# Designing a minibinder for a bacterial carrier domain-containing protein

Target sequence: MKISADQIREIIYESINEINSFFNKDKQLGIKEETVLYGQDSRLDSLGLVNLIVEVEQRLTDKLNLNIDLTDEKALSQNQSPFLTVKSLCDYIYNHQNQQTPE

Starting binder sequence: NDDVRERIARRFVGILELLAELMPEQGFDGAADILERLRRRLRERGGDDFEDVLAEFREFFDDDETKAEADRLFRNLQRYERRLRRR

A model of the two together, with the target as the first chain:
Amino acid sequence: MKISADQIREIIYESINEINSFFNKDKQLGIKEETVLYGQDSRLDSLGLVNLIVEVEQRLTDKLNLNIDLTDEKALSQNQSPFLTVKSLCDYIYNHQNQQTPE
Amino acid sequence: NDDVRERIARRFVGILELLAELMPEQGFDGAADILERLRRRLRERGGDDFEDVLAEFREFFDDDETKAEADRLFRNLQRYERRLRRR
């Protein structure tokens, strides 16, 4: 059963919406593929990014039955950071969905 | 041996390791030391003092916005624990 990039992207958007509920409008992240999640142009600090990642992981498991560890050093060792934008995160999850960790 | 507690500890260790990789640009030399100490404590205790480690992690941050972020992480770890115990 292959999970589509569209399904993954919607999970990321839902996670951003959850995080945005804690922010004033001027700090809220955009709901689009180009949204920067980490780096100079991001509105998230390091702990905010980790919270988003954890929220995405839980929703992938809960809604799509996809178990992937986004905190794994494999994700950090990529030539291009999977956490830079919504698009890069979505592509990473889509391309690694067959390498699920148990649990 | 509480398998659920050990798995929560491993997840929290992974989170602390990710934070340690992301925070160096902030100039927090003491932050790296504290995160390493908390990580080591979780590994050695197998999650037995998980709540105490979370409380200490939360108190490491001085401002209310960052403490609120730490509280959200705590709630996500509690949701993870509840999922594991339903199995």

All structures here are computed, and every effect on binding reflects a prediction model's judgment of the interface rather than a measurement.

## Design 1

The double mutation Glu65→Asn/Arg87→Tyr ranks far worse than the starting binder, which remains the incumbent, the best design so far. The binder's Glu65 and Arg87 form salt bridges with the target's Lys27 and Glu103, respectively. Both replacements are neutral, and the variant cannot be placed reliably on the target, so its contacts are unknown.

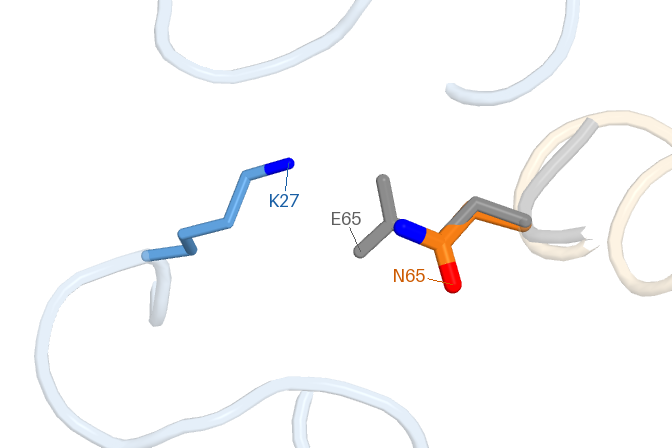
Glu65→Asn beside target Lys27, with the old side chain in gray, the new one in orange and target residues in blue. Only one of the repeated predictions is pictured each time, with dashes for its possible hydrogen bonds; some don't hold up in repeat predictions, and the text doesn't count them.

## Design 2

For Ile15→Val/Glu21→Thr, the predicted effect is negative. In the binder's first helix, Ile15 rests against target Val54 and Glu21 against target Leu76. Valine only grazes the target's Val50, Val54 and Thr71, and threonine scarcely reaches Leu76. Both side chains are probably too short to pack well.

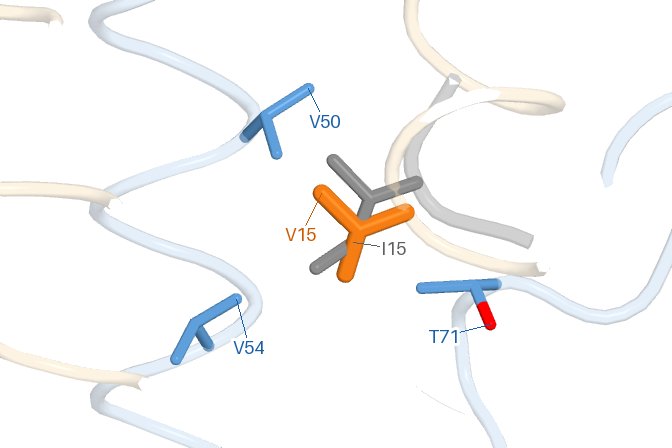
Ile15→Val with target Val50, Val54 and Thr71.

## Design 3

Arg11→Lys/Leu19→Phe ranks better and becomes the incumbent. Lys11 keeps arginine's salt bridge to target Glu57, adds another to Asp69 and donates a hydrogen bond to Thr71. Phe19 covers the same target residues as leucine, Ser46, Leu47 and Val50, with a larger nonpolar surface. Nearby, binder Leu18 now reaches target Ile53. Either mutation could account for the gain.

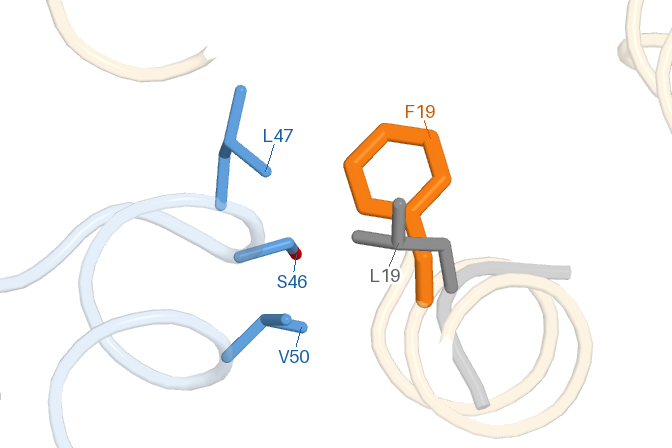
Leu19→Phe with target Ser46, Leu47 and Val50.

## Design 4

With Leu18→Val/Leu22→Phe/Arg72→Phe, the binder is predicted to bind much more weakly. Its Leu18 sits among the target's Val50, Ile53, Leu76 and Phe83; valine loses Ile53 and Phe83 while picking up Thr71. The new ring at binder position 22 does reach Phe83, and the one at 72, in the fourth helix, extends arginine's contact with target Phe22 to Glu18, Ile19 and Asn51. These additions may fail to compensate for an underfilled hydrophobic site.

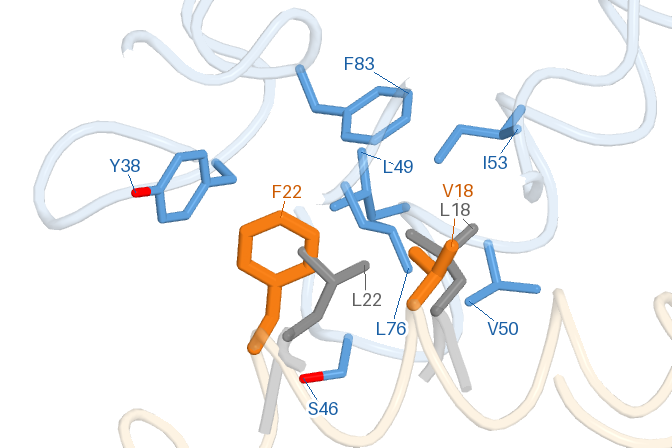
Leu22→Phe and Leu18→Val with target Tyr38, Ser46, Leu49, Val50, Ile53, Leu76 and Phe83.

## Design 5

Lys11→Asp/Phe57→Val has a strongly negative predicted effect, and no dependable binding mode emerges. Aspartate would put a negative charge where lysine pairs with the target's Glu57 and Asp69. Valine also shrinks the side chain in the binder's third helix that touches target Leu47. Repulsion and lost packing are both plausible causes.

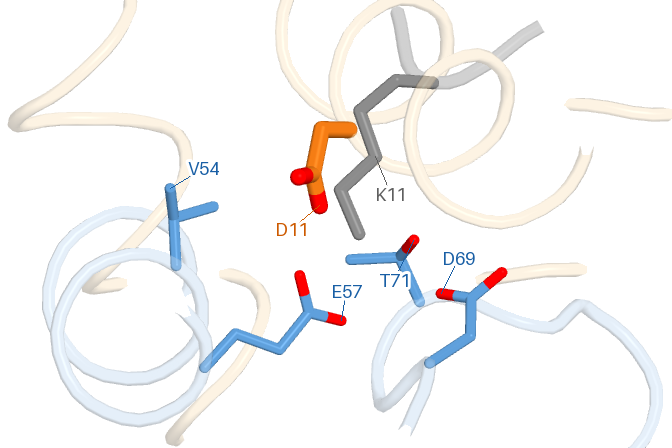
Lys11→Asp, overlaid on the incumbent's pose, with target Val54, Glu57, Asp69 and Thr71.

## Design 6

Ile15→Val/Phe19→Leu/Glu65→Gln ranks worse than the incumbent. Binder Val15 again only brushes the target, Leu19 gives up target Ser46, and binder Leu18 loses target Ile53. Position 65 is marginal to the interface with either side chain, so looser packing along the first helix is the likelier explanation.

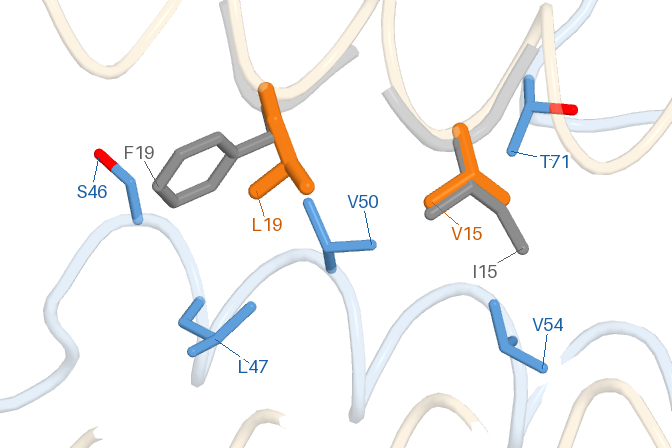
Phe19→Leu and Ile15→Val with target Ser46, Leu47, Val50, Val54 and Thr71.

## Design 7

The predicted effect of Glu69→Leu/Asn76→Asp/Arg83→Lys, all in the binder's fourth helix, is strongly negative. Leu69 removes a like-charge encounter with target Asp45 and gains contact with target Phe22 and Phe23, while Lys83 preserves the salt bridge to target Asp62. Asp76, however, brings a carboxylate close to target Glu55. This new repulsion is the most evident suspect, though it is not tested alone.

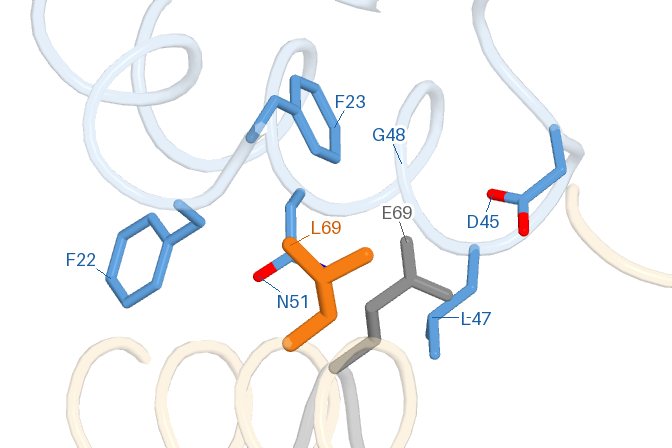
Glu69→Leu with target Phe22, Phe23, Asp45, Leu47, Gly48 and Asn51.

## Design 8

Arg10→Ala/Asn76→Lys is predicted to bind more tightly and takes over as the incumbent. Binder position 10 has no stable target contact before or after. Lys76 retains asparagine's contacts with the target's Val54 and Gln58, and adds a salt bridge to Glu55 and a hydrogen bond to Asn51. Binder Leu73 also settles against target Val50, Asn51 and Val54. Together with Design 7, this suggests that Glu55 favors a positive partner.

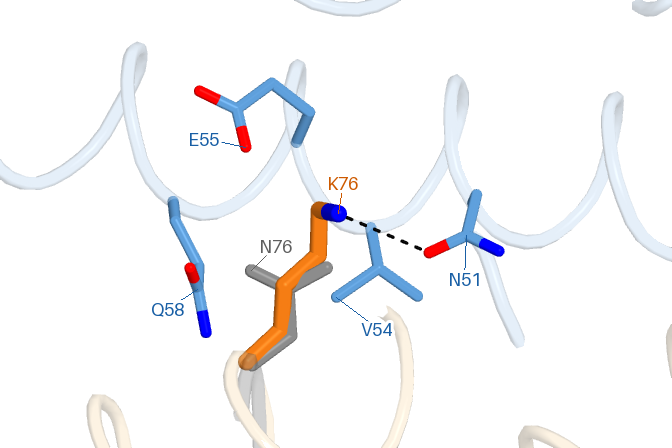
Asn76→Lys with target Asn51, Val54, Glu55 and Gln58.

## Design 9

Phe19→Gln/Phe57→Lys ranks far worse. Of the binder's new residues, Gln19 keeps target Val50 but loses Ser46 and Leu47, and Lys57 makes no lasting target contact. Both original rings touch Leu47, and polar side chains are probably poor substitutes against this hydrophobic surface.

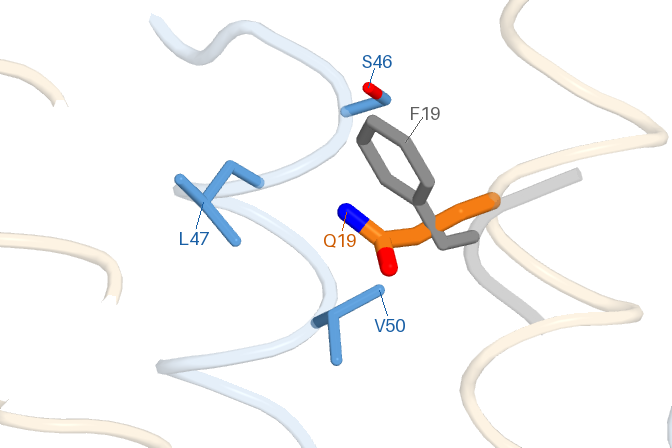
Phe19→Gln with target Ser46, Leu47 and Val50.

## Design 10

For Gly14→Ser/Glu21→Arg/Arg82→Glu the predicted effect is positive, making this the new incumbent. Binder Ser14 rests against target Thr71, which glycine hardly reaches. Arg21 still lies along target Leu76 and can also donate a hydrogen bond to its backbone, as a charged glutamate cannot. Binder position 82 stays clear of the target, so the benefit probably comes from the first helix.

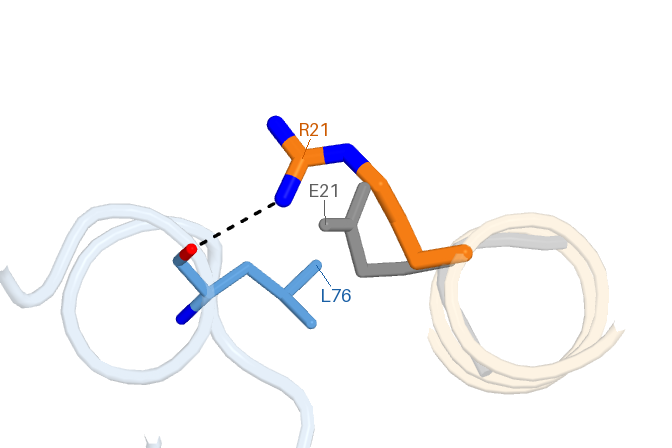
Glu21→Arg with target Leu76.

## Design 11

The variant Phe19→Leu/Glu65→Leu is predicted to bind more weakly. Binder position 65 has no persistent target contact in either form, and Leu19 meets the same target residues as phenylalanine. The losses lie nearby: binder Leu18 leaves target Ile53 and Phe83, and binder Arg21 loses its hydrogen bond to the target backbone. The ring may help seat the whole helix.

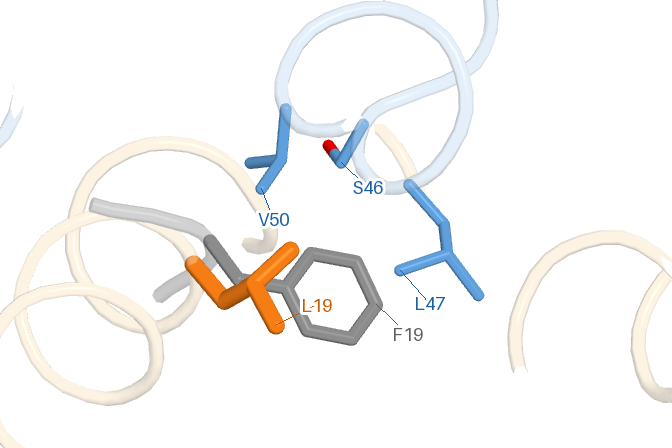
Phe19→Leu with target Ser46, Leu47 and Val50.

## Design 12

Phe19→Leu/Glu69→Met ranks worse. Methionine relieves the binder's like-charge approach to target Asp45 and reaches target Phe23. Yet with leucine at 19, binder Leu18 again loses target Ile53 and Phe83. The repetition points to position 19 and leaves the value of methionine unresolved.

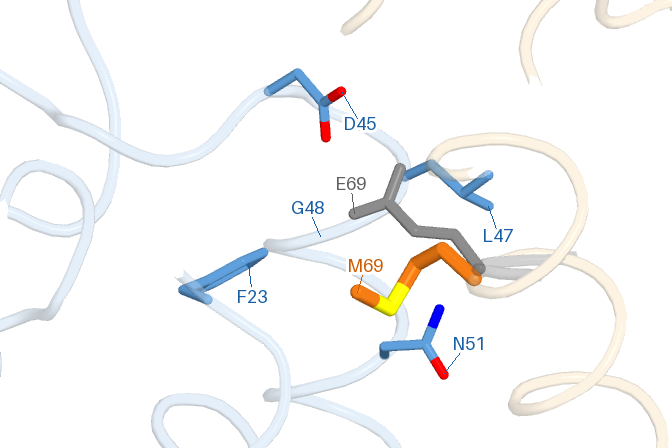
Glu69→Met with target Phe23, Asp45, Leu47, Gly48 and Asn51.

## Design 13

Ile15→Val/Phe19→Leu/Ala55→Arg carries a large negative predicted effect. Binder Val15 only skims the target, Leu19 loses target Ser46, and the binder's Arg21 and Gln26 lose hydrogen bonds to the backbone of target Leu76 and Leu37, respectively. Trimming neighboring hydrophobic residues probably loosens the fit. Binder position 55 forms no regular target contact, so the contacts reveal nothing of its role.

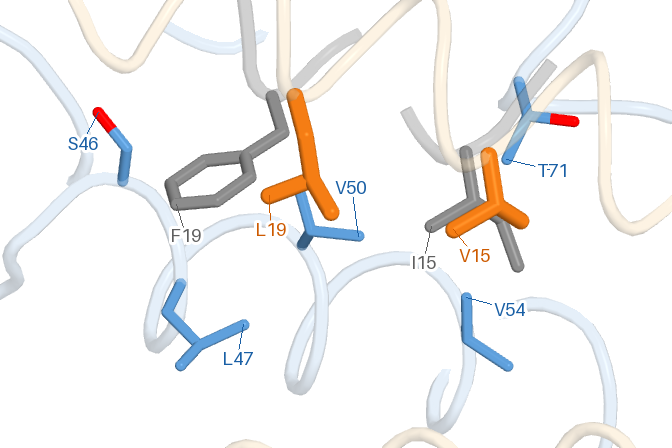
Phe19→Leu and Ile15→Val with target Ser46, Leu47, Val50, Val54 and Thr71.

## Design 14

Leu18→Ala/Arg83→Val is predicted to bind far more weakly. Binder Ala18 touches the target's Thr71 and Leu76 but no longer Val50, Ile53 or Phe83. Binder Val83 loses both arginine's contact with target Thr61 and its salt bridge to Asp62. Either the vacated hydrophobic site or the missing ion pair could be costly.

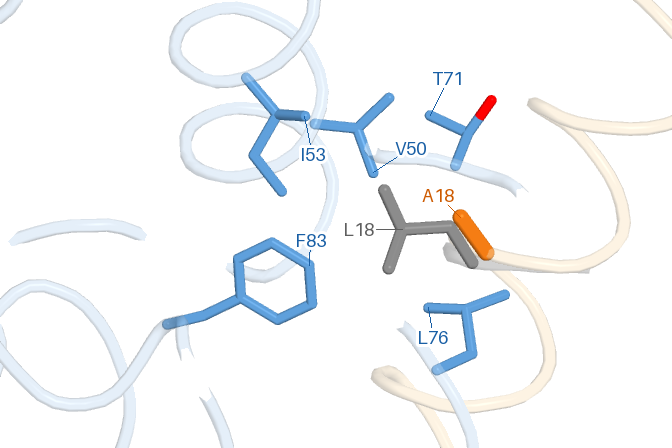
Leu18→Ala with target Val50, Ile53, Thr71, Leu76 and Phe83.

## Design 15

Lys11→Arg/Ser14→Thr ranks far worse. Binder Arg11 keeps the salt bridges to target Glu57 and Asp69 but lacks lysine's hydrogen bond to target Thr71, which binder Thr14 still touches. The binder's Arg21 and Gln26 also lose hydrogen bonds to the target backbone. Extra bulk near Thr71 may displace the helix, but the contacts only partly explain so large a drop.

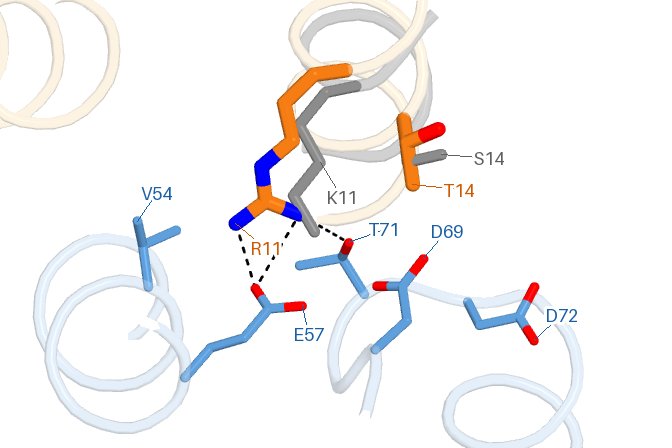
Lys11→Arg and Ser14→Thr with target Val54, Glu57, Asp69, Thr71 and Asp72.

## Design 16

For Lys11→Leu/Leu18→Tyr, the predicted effect is strongly negative, and the binder's placement becomes uncertain. Leucine cannot reproduce Lys11's salt bridges or hydrogen bond. Tyrosine may also be too bulky and polar for the site formed by the target's Val50, Ile53, Leu76 and Phe83.

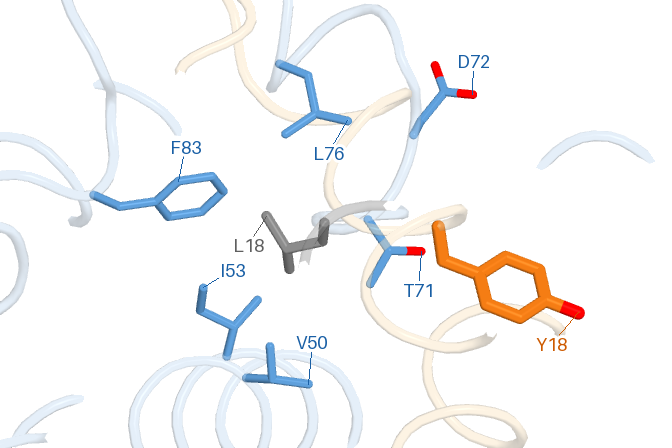
Leu18→Tyr, overlaid on the incumbent's pose, with target Val50, Ile53, Thr71, Asp72, Leu76 and Phe83.

## What the predictions favor

Design 10 is the best overall, ranking far better than the start with a confidently predicted interface. It carries the mutations of Designs 3, 8 and 10.

Final binder sequence: NDDVRERIAAKFVSILELFARLMPEQGFDGAADILERLRRRLRERGGDDFEDVLAEFREFFDDDETKAEADRLFRKLQRYEERLRRR

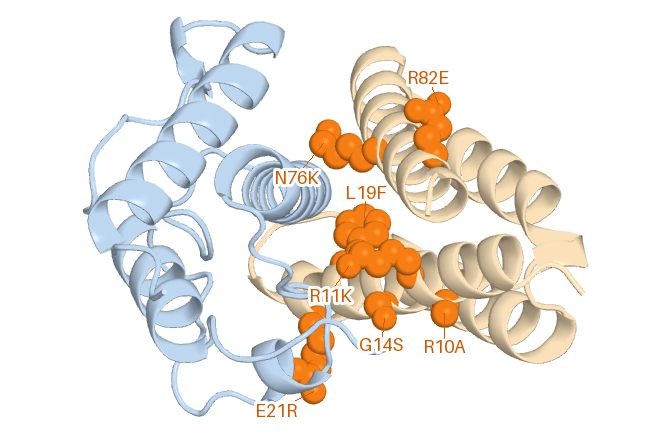
The final complex, with the target in pale blue, the binder in pale orange and side chains that differ from the start as orange spheres.

Because the mutations come in groups, each single-position preference is an inference. The predictions favor a well-filled hydrophobic center on the binder's first helix: Ile15 against target Val54, Leu18 among target Val50, Ile53, Leu76 and Phe83, and Phe19 over target Ser46, Leu47 and Val50. Binder Leu22 extends this surface to target Tyr38 and Leu49, and binder Leu73 adds contact with target Val50 and Val54.

Around that center, the predictions favor positive side chains: binder Lys11 for target Glu57 and Asp69, Lys76 and Arg79 for target Glu55, and Arg83 for target Asp62. Binder Ser14 suits target Thr71, and Arg21 reaches the backbone of target Leu76. The binder's Gln26, never mutated, hydrogen-bonds to the target loop around Gly39 and Ser42.

The changes to avoid are smaller side chains at binder positions 15, 18 and 19, polar replacements facing target Leu47, and acidic residues at binder positions 11 and 76. Added bulk at 11, 14 or 18 also calls for caution, even when the substitution looks conservative.